The surface that the binder covered was mostly loops, with exposed aromatic side chains, a proline and several arginines, bordered by short stretches of strand. It belonged to the endolytic peptidoglycan transglycosylase RlpA from Nitrobacteraceae, and its partner was a two-helix minibinder of 63 residues.

The target sequence was: MRAAITRLSLVAAMLACEAAEAKPARKPLTSGYGVVSYYSHGNRVASGRRFDPHGMTAAHRWLPFGSRVRITRGRHSIVVIINDRGPFVRGRLFDLSLGAARAIGITTSGVANIHYEVLR

The binder began as: MEEERRRIEREFLEFLEEGVRKFLEYMRAAAGDEEYRRRLIAGFLYSIRKDIDDFLEKMRRAQ

Backbone model:
Amino acid sequence: MRAAITRLSLVAAMLACEAAEAKPARKPLTSGYGVVSYYSHGNRVASGRRFDPHGMTAAHRWLPFGSRVRITRGRHSIVVIINDRGPFVRGRLFDLSLGAARAIGITTSGVANIHYEVLR
Amino acid sequence: MEEERRRIEREFLEFLEEGVRKFLEYMRAAAGDEEYRRRLIAGFLYSIRKDIDDFLEKMRRAQ
């Protein structure tokens, strides 16, 4: 059953893929769910630019600097620019600037599950 | 301890497999954009270097 369910994309899902392929939807590069936190200190980010804690930016392990990422939490949605590296901790996908964290309301909790869309 | 070393190795391999799988997903999604793909590769290699350094340090401490 397990492998058969995965194989649904092998055989029967191939037909579904072609049907989905017919949709000319403007899609993000990729999307998914993950945990974010935030940080508010530092002089420079890994891209070499000055860190602005009030900006709309984020750190990611390997997305190209300049990548735009839409982050959605509940009814709030923001777009951040990747300009820093990390977090290098399993289980956390992005670290947001303080400004971004305030905009999606995670400064009290410190961490949150979010939906992301890499826009390029 | 041997149990600790095996745990460190298992966690590293699992993390690496997950990372490669996600990276390849991004590479496929960026098909046709060669400049972006090159930048993805550069970022991923940076991340892998960090992961390897972390793994080696953990193994050193667990000898």

All structures and effects described here came from computation, not from experiment. Each mutant was made from, and compared with, the best design so far, which I call the template.

The first mutation was tyrosine 26 to lysine, and predicted engagement of the target waned sharply. From helix 1, the tyrosine had rested against the target's Thr30, Trp62, Leu63 and Val118. Lysine gave no reliable pose, probably because its charge suited that largely nonpolar patch poorly.

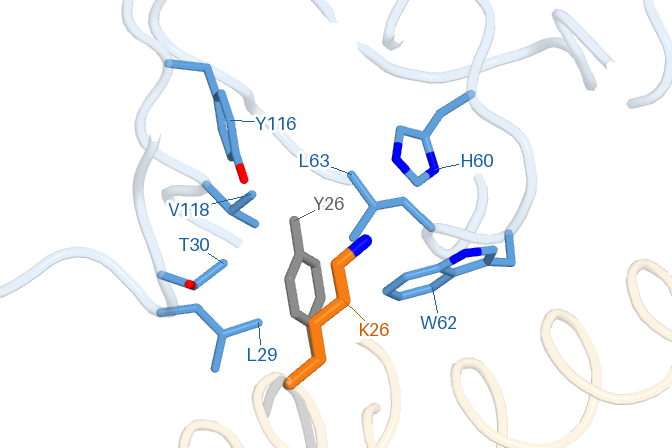
Tyrosine 26 (gray) to lysine (orange), overlaid on the template's pose, with target residues including Trp62 and Val118 in blue. Each close-up shows one of several predicted models, with close polar atoms joined by dashes; the description keeps to bonds found in a majority of the models.

Carrying glutamate 14 to histidine, phenylalanine 15 to tryptophan, tyrosine 36 to methionine and leucine 40 to methionine, the binder was expected to attach less firmly. A salt bridge to target Arg90 gave way to a hydrogen bond, and binder Met36 lost nearly all the tyrosine's contacts. Binder Trp15 reached further along the target and Met40 packed much as before, but no single effect could be separated.

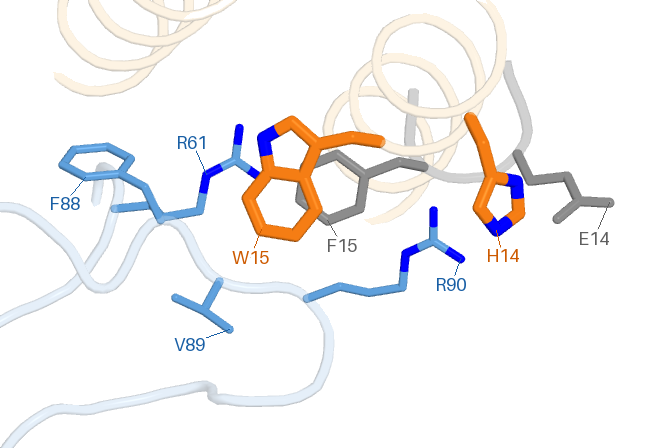
Phenylalanine 15 to tryptophan and glutamate 14 to histidine, beside target Arg61, Phe88, Val89 and Arg90.

In the model, glycine 43 to aspartate appeared to leave the binder far worse at binding. This helix 2 glycine had just grazed the target's Arg61, Trp62 and Arg85. Despite those arginines, aspartate yielded no dependable complex, suggesting too little room for a charged side chain.

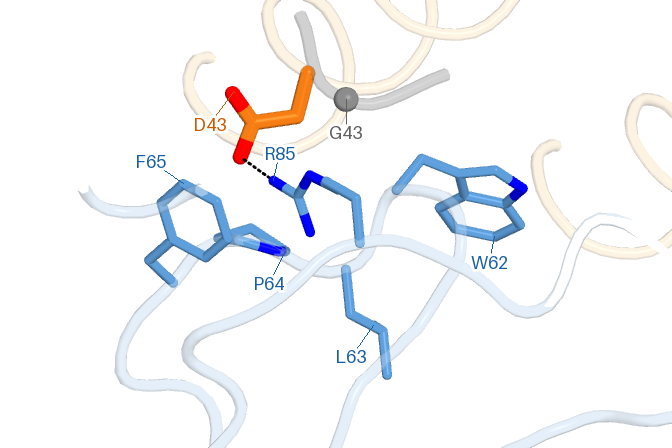
Glycine 43 to aspartate, near target Trp62, Pro64 and Arg85.

The computed outcome of alanine 29 to leucine was no real change in binding, so alanine stayed. Both side chains leaned on the target's own Leu29. The extra bulk found no new partner, and hydrogen bonds to target Thr30 and Ser67 disappeared elsewhere.

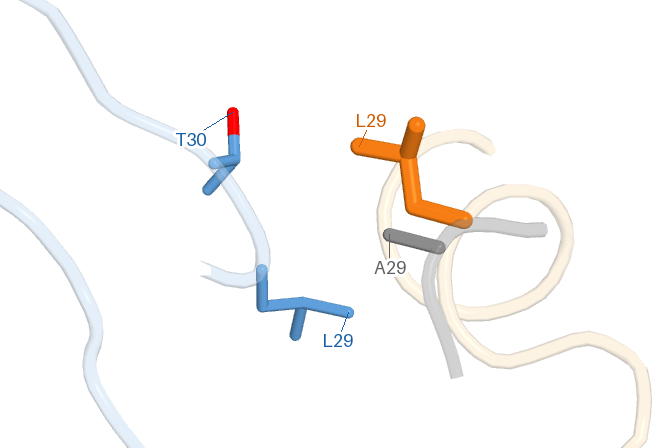
Alanine 29 to leucine, with target Leu29 and Thr30.

With serine 47 to glycine, predicted engagement persisted essentially unchanged, and the template stood. The helix 2 serine had hydrogen-bonded to target Arg61 and touched Trp62, contacts that seemed dispensable. Binder Phe15 also reached target Val89, perhaps compensating.

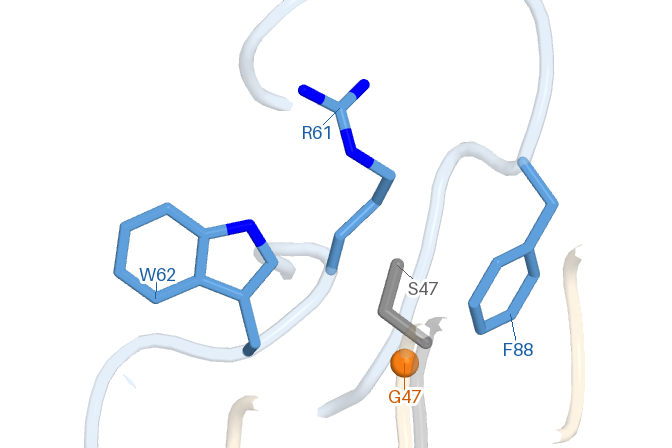
Serine 47 to glycine, with target Arg61, Trp62 and Phe88.

Carrying lysine 50 to tyrosine, the binder was predicted to attach with about equal firmness, and the mutation was not kept. Either residue lay against target Phe88, which suggested that this helix 2 contact did not depend on charge.

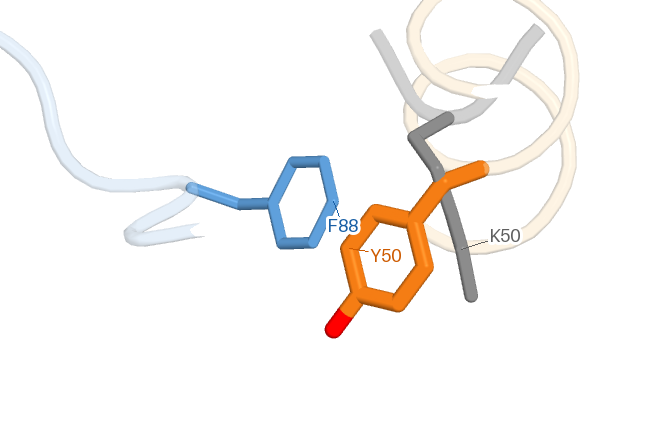
Lysine 50 to tyrosine, beside target Phe88.

Lysine 50 to alanine appeared to leave the modelled binder worse at binding. No trustworthy pose emerged, but comparison with tyrosine implied that the position needed enough length to reach target Phe88.

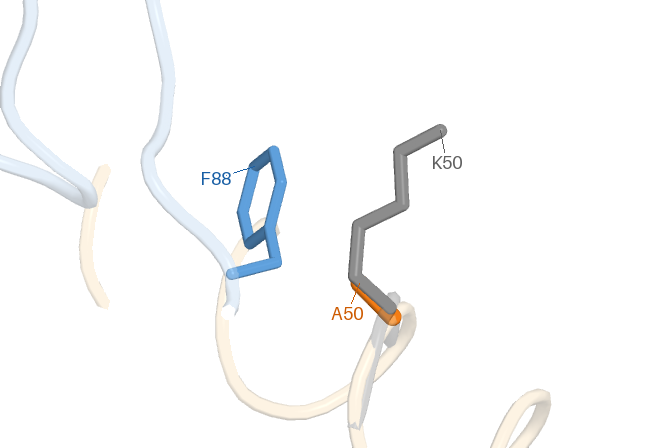
Lysine 50 to alanine, overlaid on the template's pose beside target Phe88.

The predicted outcome of glutamate 14 to glutamine, phenylalanine 15 to methionine, phenylalanine 23 to histidine and aspartate 33 to tyrosine was a large loss of binding. The mutant lacked the acids that had paired with target Arg90 and Arg120, and the ring that had lain against Arg61 and Arg90. It could not be placed reliably, and any of the mutations might have contributed.

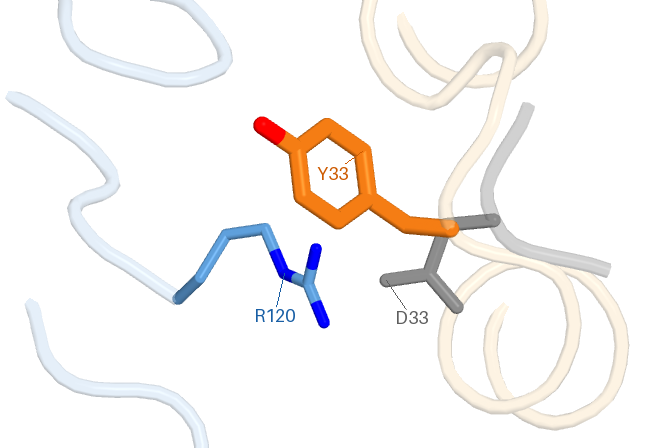
Aspartate 33 to tyrosine, overlaid on the template's pose near target Arg120.

With phenylalanine 44 to glutamate, computed engagement fell steeply. The helix 2 ring had packed against target Trp62, and the mutant had no convincing pose. A carboxylate was presumably a poor partner for the broad, nonpolar face of tryptophan.

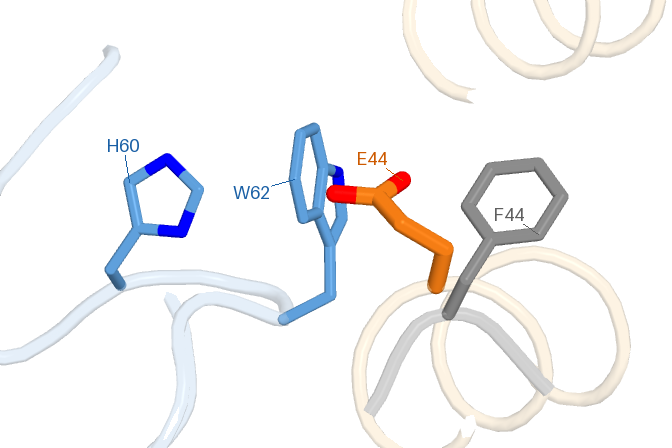
Phenylalanine 44 to glutamate, overlaid on the template's pose near target His60 and Trp62.

Carrying phenylalanine 15 to glutamate, tyrosine 26 to serine, tyrosine 36 to methionine and serine 47 to methionine, the binder was expected to hold less firmly. Binder Glu15 kept only target Arg90, binder Ser26 kept only target Trp62, and binder Met36 scarcely reached the surface. Methionine at 47 preserved packing but not the hydrogen bond. Together, these losses probably outweighed new contacts with target Thr30 and Ser31.

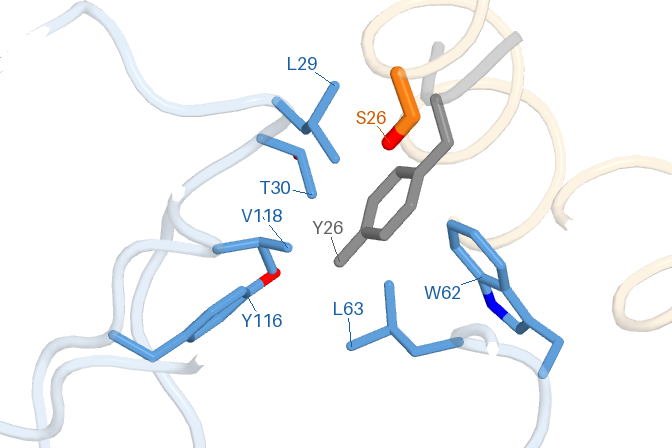
Tyrosine 26 to serine, with target Thr30, Trp62, Leu63 and Val118.

In the model, aspartate 51 to glutamate left the binder better at binding, and this mutant became the template. Longer by one methylene, the helix 2 acid kept its salt bridge to target Arg61 and also met Phe88. The pose shifted, shedding some contacts but bringing binder Phe15 onto target Phe88 and Val89, and binder Lys22 onto target Trp62. The gain may have reflected that wider resettling.

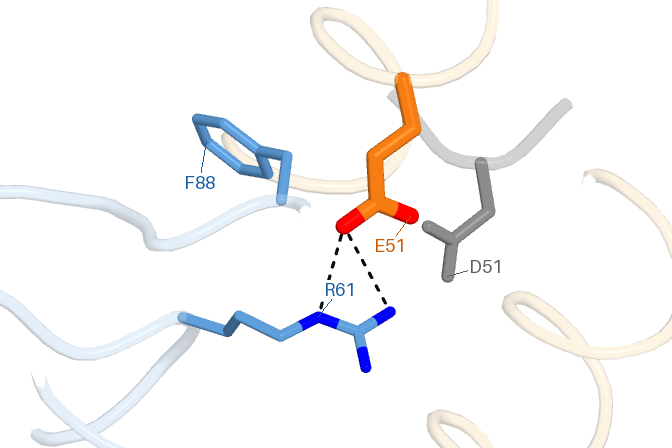
Aspartate 51 to glutamate, with target Arg61 and Phe88.

The computed result of phenylalanine 15 to leucine, lysine 22 to arginine, phenylalanine 23 to isoleucine and arginine 39 to tyrosine was a severe loss of binding. In the template, position 15 had spanned target Arg61 and Phe88 through Arg90, positions 22 and 23 had touched target Trp62, and position 39 had hydrogen-bonded to the backbone of target Phe65. The mutant had no credible pose, and the blame could not be divided.

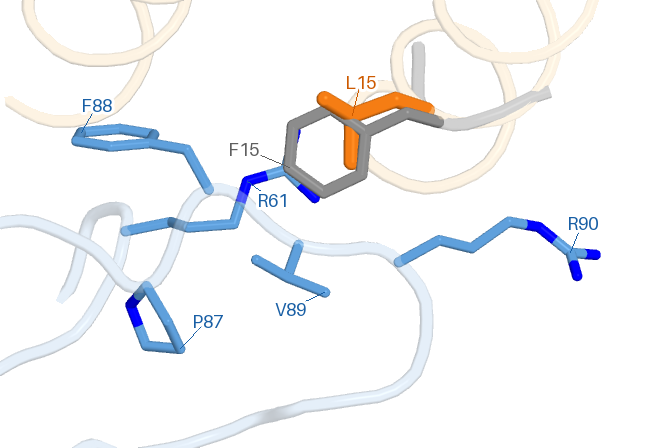
Phenylalanine 15 to leucine, overlaid on the template's pose near target Arg61, Phe88 and Arg90.

With phenylalanine 23 to tyrosine, alanine 30 to serine, leucine 40 to phenylalanine and glutamate 51 to lysine, predicted engagement waned greatly. In a shifted pose, binder Tyr23 lost hold of target Trp62, and binder Phe15 moved onto that tryptophan, leaving target Arg61, Val89 and Arg90. The charge reversal at 51 also removed its salt bridge to target Arg61, one possible cause among several.

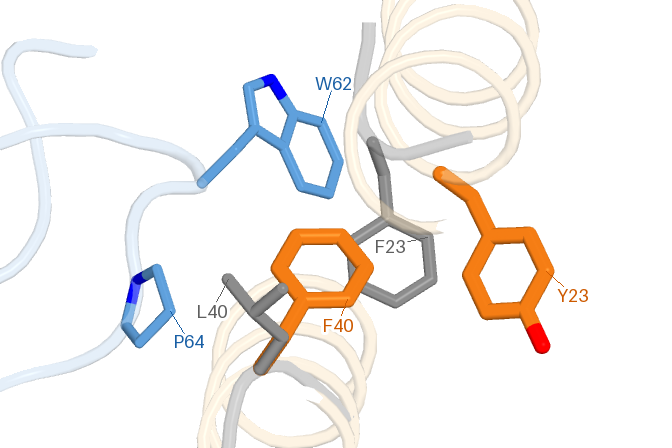
Leucine 40 to phenylalanine and phenylalanine 23 to tyrosine, near target Trp62 and Pro64, with the template overlaid on the new pose.

Carrying glutamate 18 to glutamine, the binder was predicted to attach less firmly. The helix 1 glutamate had formed a salt bridge with target Arg90 and a hydrogen bond to the backbone of Gly91. Glutamine, similar in size but neutral, made no lasting contact, which pointed to the charge as the useful feature.

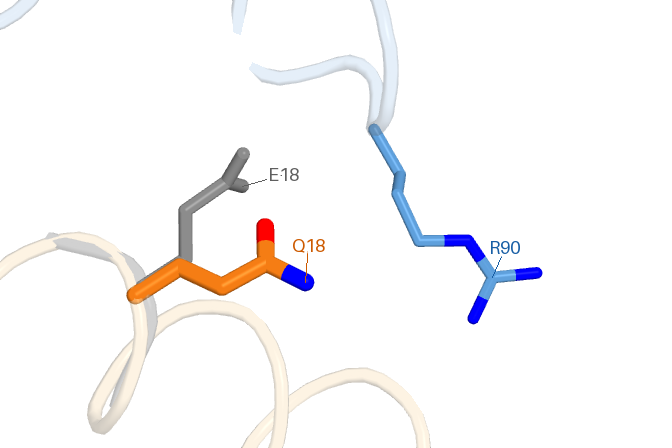
Glutamate 18 to glutamine, near target Arg90, with the template overlaid on the new pose.

Glutamate 14 to aspartate, alanine 29 to isoleucine, alanine 30 to arginine and phenylalanine 44 to asparagine appeared to leave the modelled binder far worse at binding. No pose was reliable. Losing the ring at 44 from target Trp62 echoed the earlier glutamate mutant, although the accompanying mutations could also have mattered.

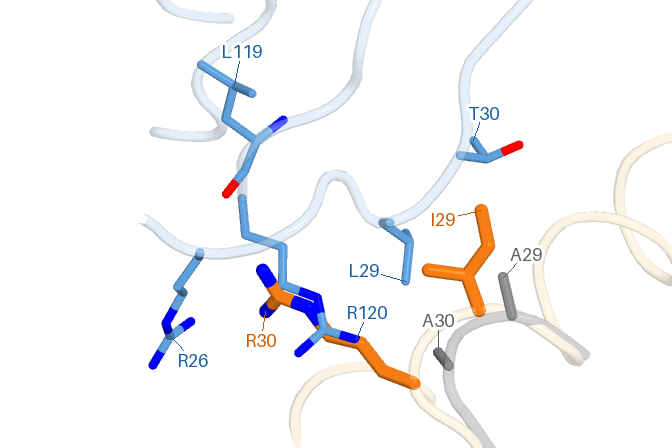
Alanine 29 to isoleucine and alanine 30 to arginine, overlaid on the template's pose near target Leu29 and Arg120.

The predicted outcome of phenylalanine 23 to valine was a loss of binding. Valine was apparently too short to reach target Trp62 from helix 1, as the ring had done. The pose moved, with binder Phe15 turning to that tryptophan and giving up target Val89 and Arg90.

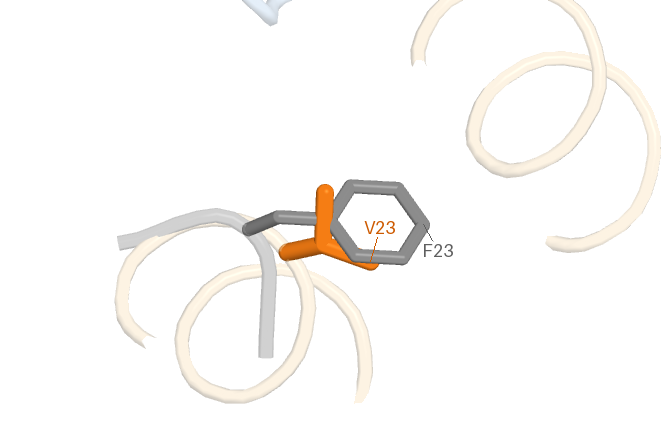
Phenylalanine 23 to valine, with the template overlaid on the new pose.

With glutamate 51 to histidine, computed engagement weakened. Histidine kept neither the salt bridge to target Arg61 nor the packing against Phe88, which suggested that this template benefited from an acid within reach of that arginine.

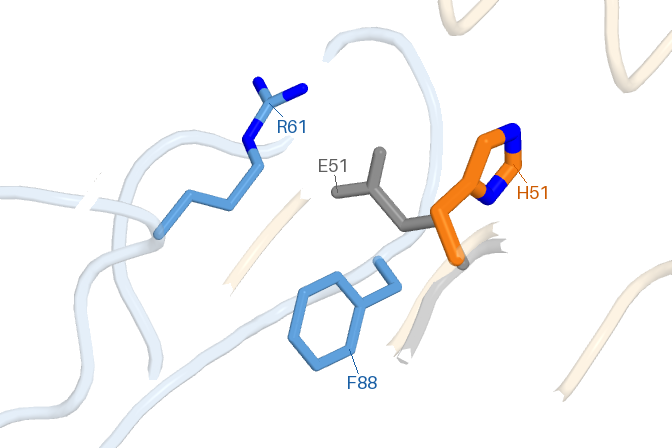
Glutamate 51 to histidine, with target Arg61 and Phe88.

Carrying glycine 19 to aspartate, the binder was expected to attach more firmly, and the mutation joined Glu51 in the template. Glycine had only brushed target Arg61 and Trp62, whereas aspartate packed against both and formed a salt bridge with the arginine. Binder Glu51 lost its own bridge, so helix 1 seemed to have taken over that job from helix 2.

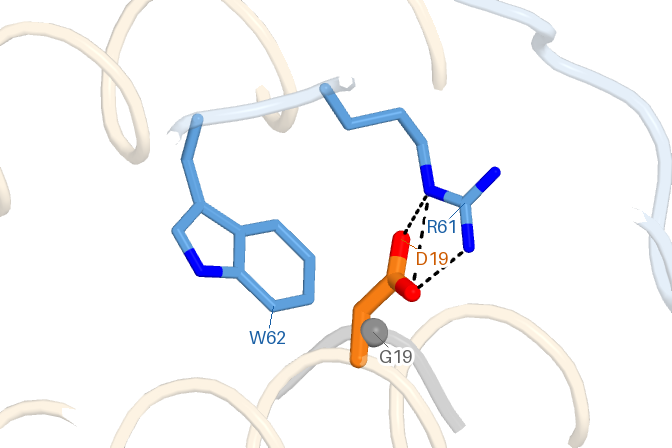
Glycine 19 to aspartate, with target Arg61 and Trp62.

In the model, glutamate 25 to leucine, tyrosine 26 to leucine, serine 47 to glycine and glutamate 51 to threonine left the binder better at binding, and all were kept. Binder Leu26 covered target Leu29, Thr30, Trp62 and Val118, while the other new residues made only glancing contact. Binder Glu18 joined Asp19 in pairing with target Arg61, which may explain why the acid at 51 could now be spared. No single mutation could be credited.

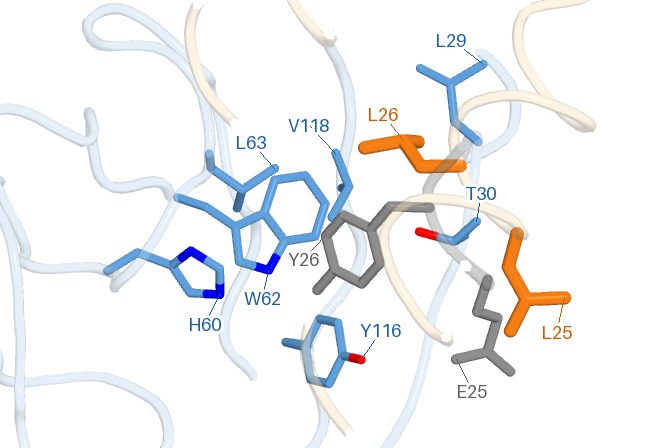
Tyrosine 26 to leucine and glutamate 25 to leucine, with target Leu29, Thr30, Trp62 and Val118.

That mutant was the best design overall, with a confidently modelled interface and far better predicted binding than the start. It carried Asp19, Leu25, Leu26, Gly47 and Thr51.

Its sequence was: MEEERRRIEREFLEFLEEDVRKFLLLMRAAAGDEEYRRRLIAGFLYGIRKTIDDFLEKMRRAQ

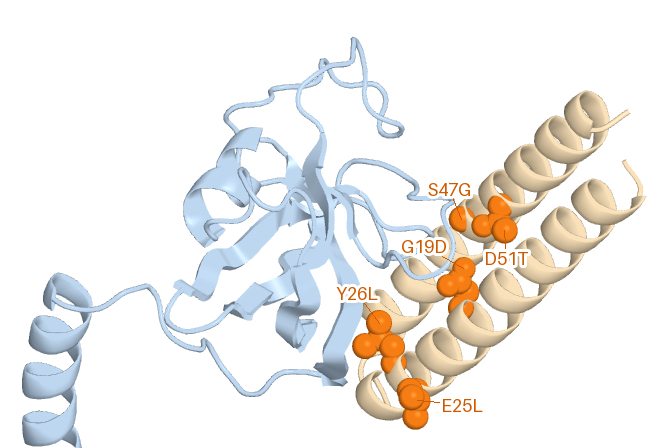
The final complex, with the target pale blue, the binder pale orange and the side chains that differ from the start as orange spheres.

So what did this target want from a binder? The predictions favored nonpolar cover around its Trp62, supplied by phenylalanines at binder positions 23 and 44 and by leucine or tyrosine at 26. They also favored acids facing its arginines, with binder Glu18 and Asp19 finally sharing target Arg61, and a long side chain at binder position 50. The best design kept Phe15 across target Phe88 through Arg90, Glu14 on target Arg90, and Asp33 and Tyr36 on target Arg120, although these binder residues were never mutated alone.

The predictions argued against putting charge at binder positions 26 and 44, shortening 23 or 50, neutralizing 18, or removing the acid at 51 before another had taken its place. Even near arginines, the placement of an acid mattered: replacing a binder glycine with aspartate was favored at 19 and strongly disfavored at 43.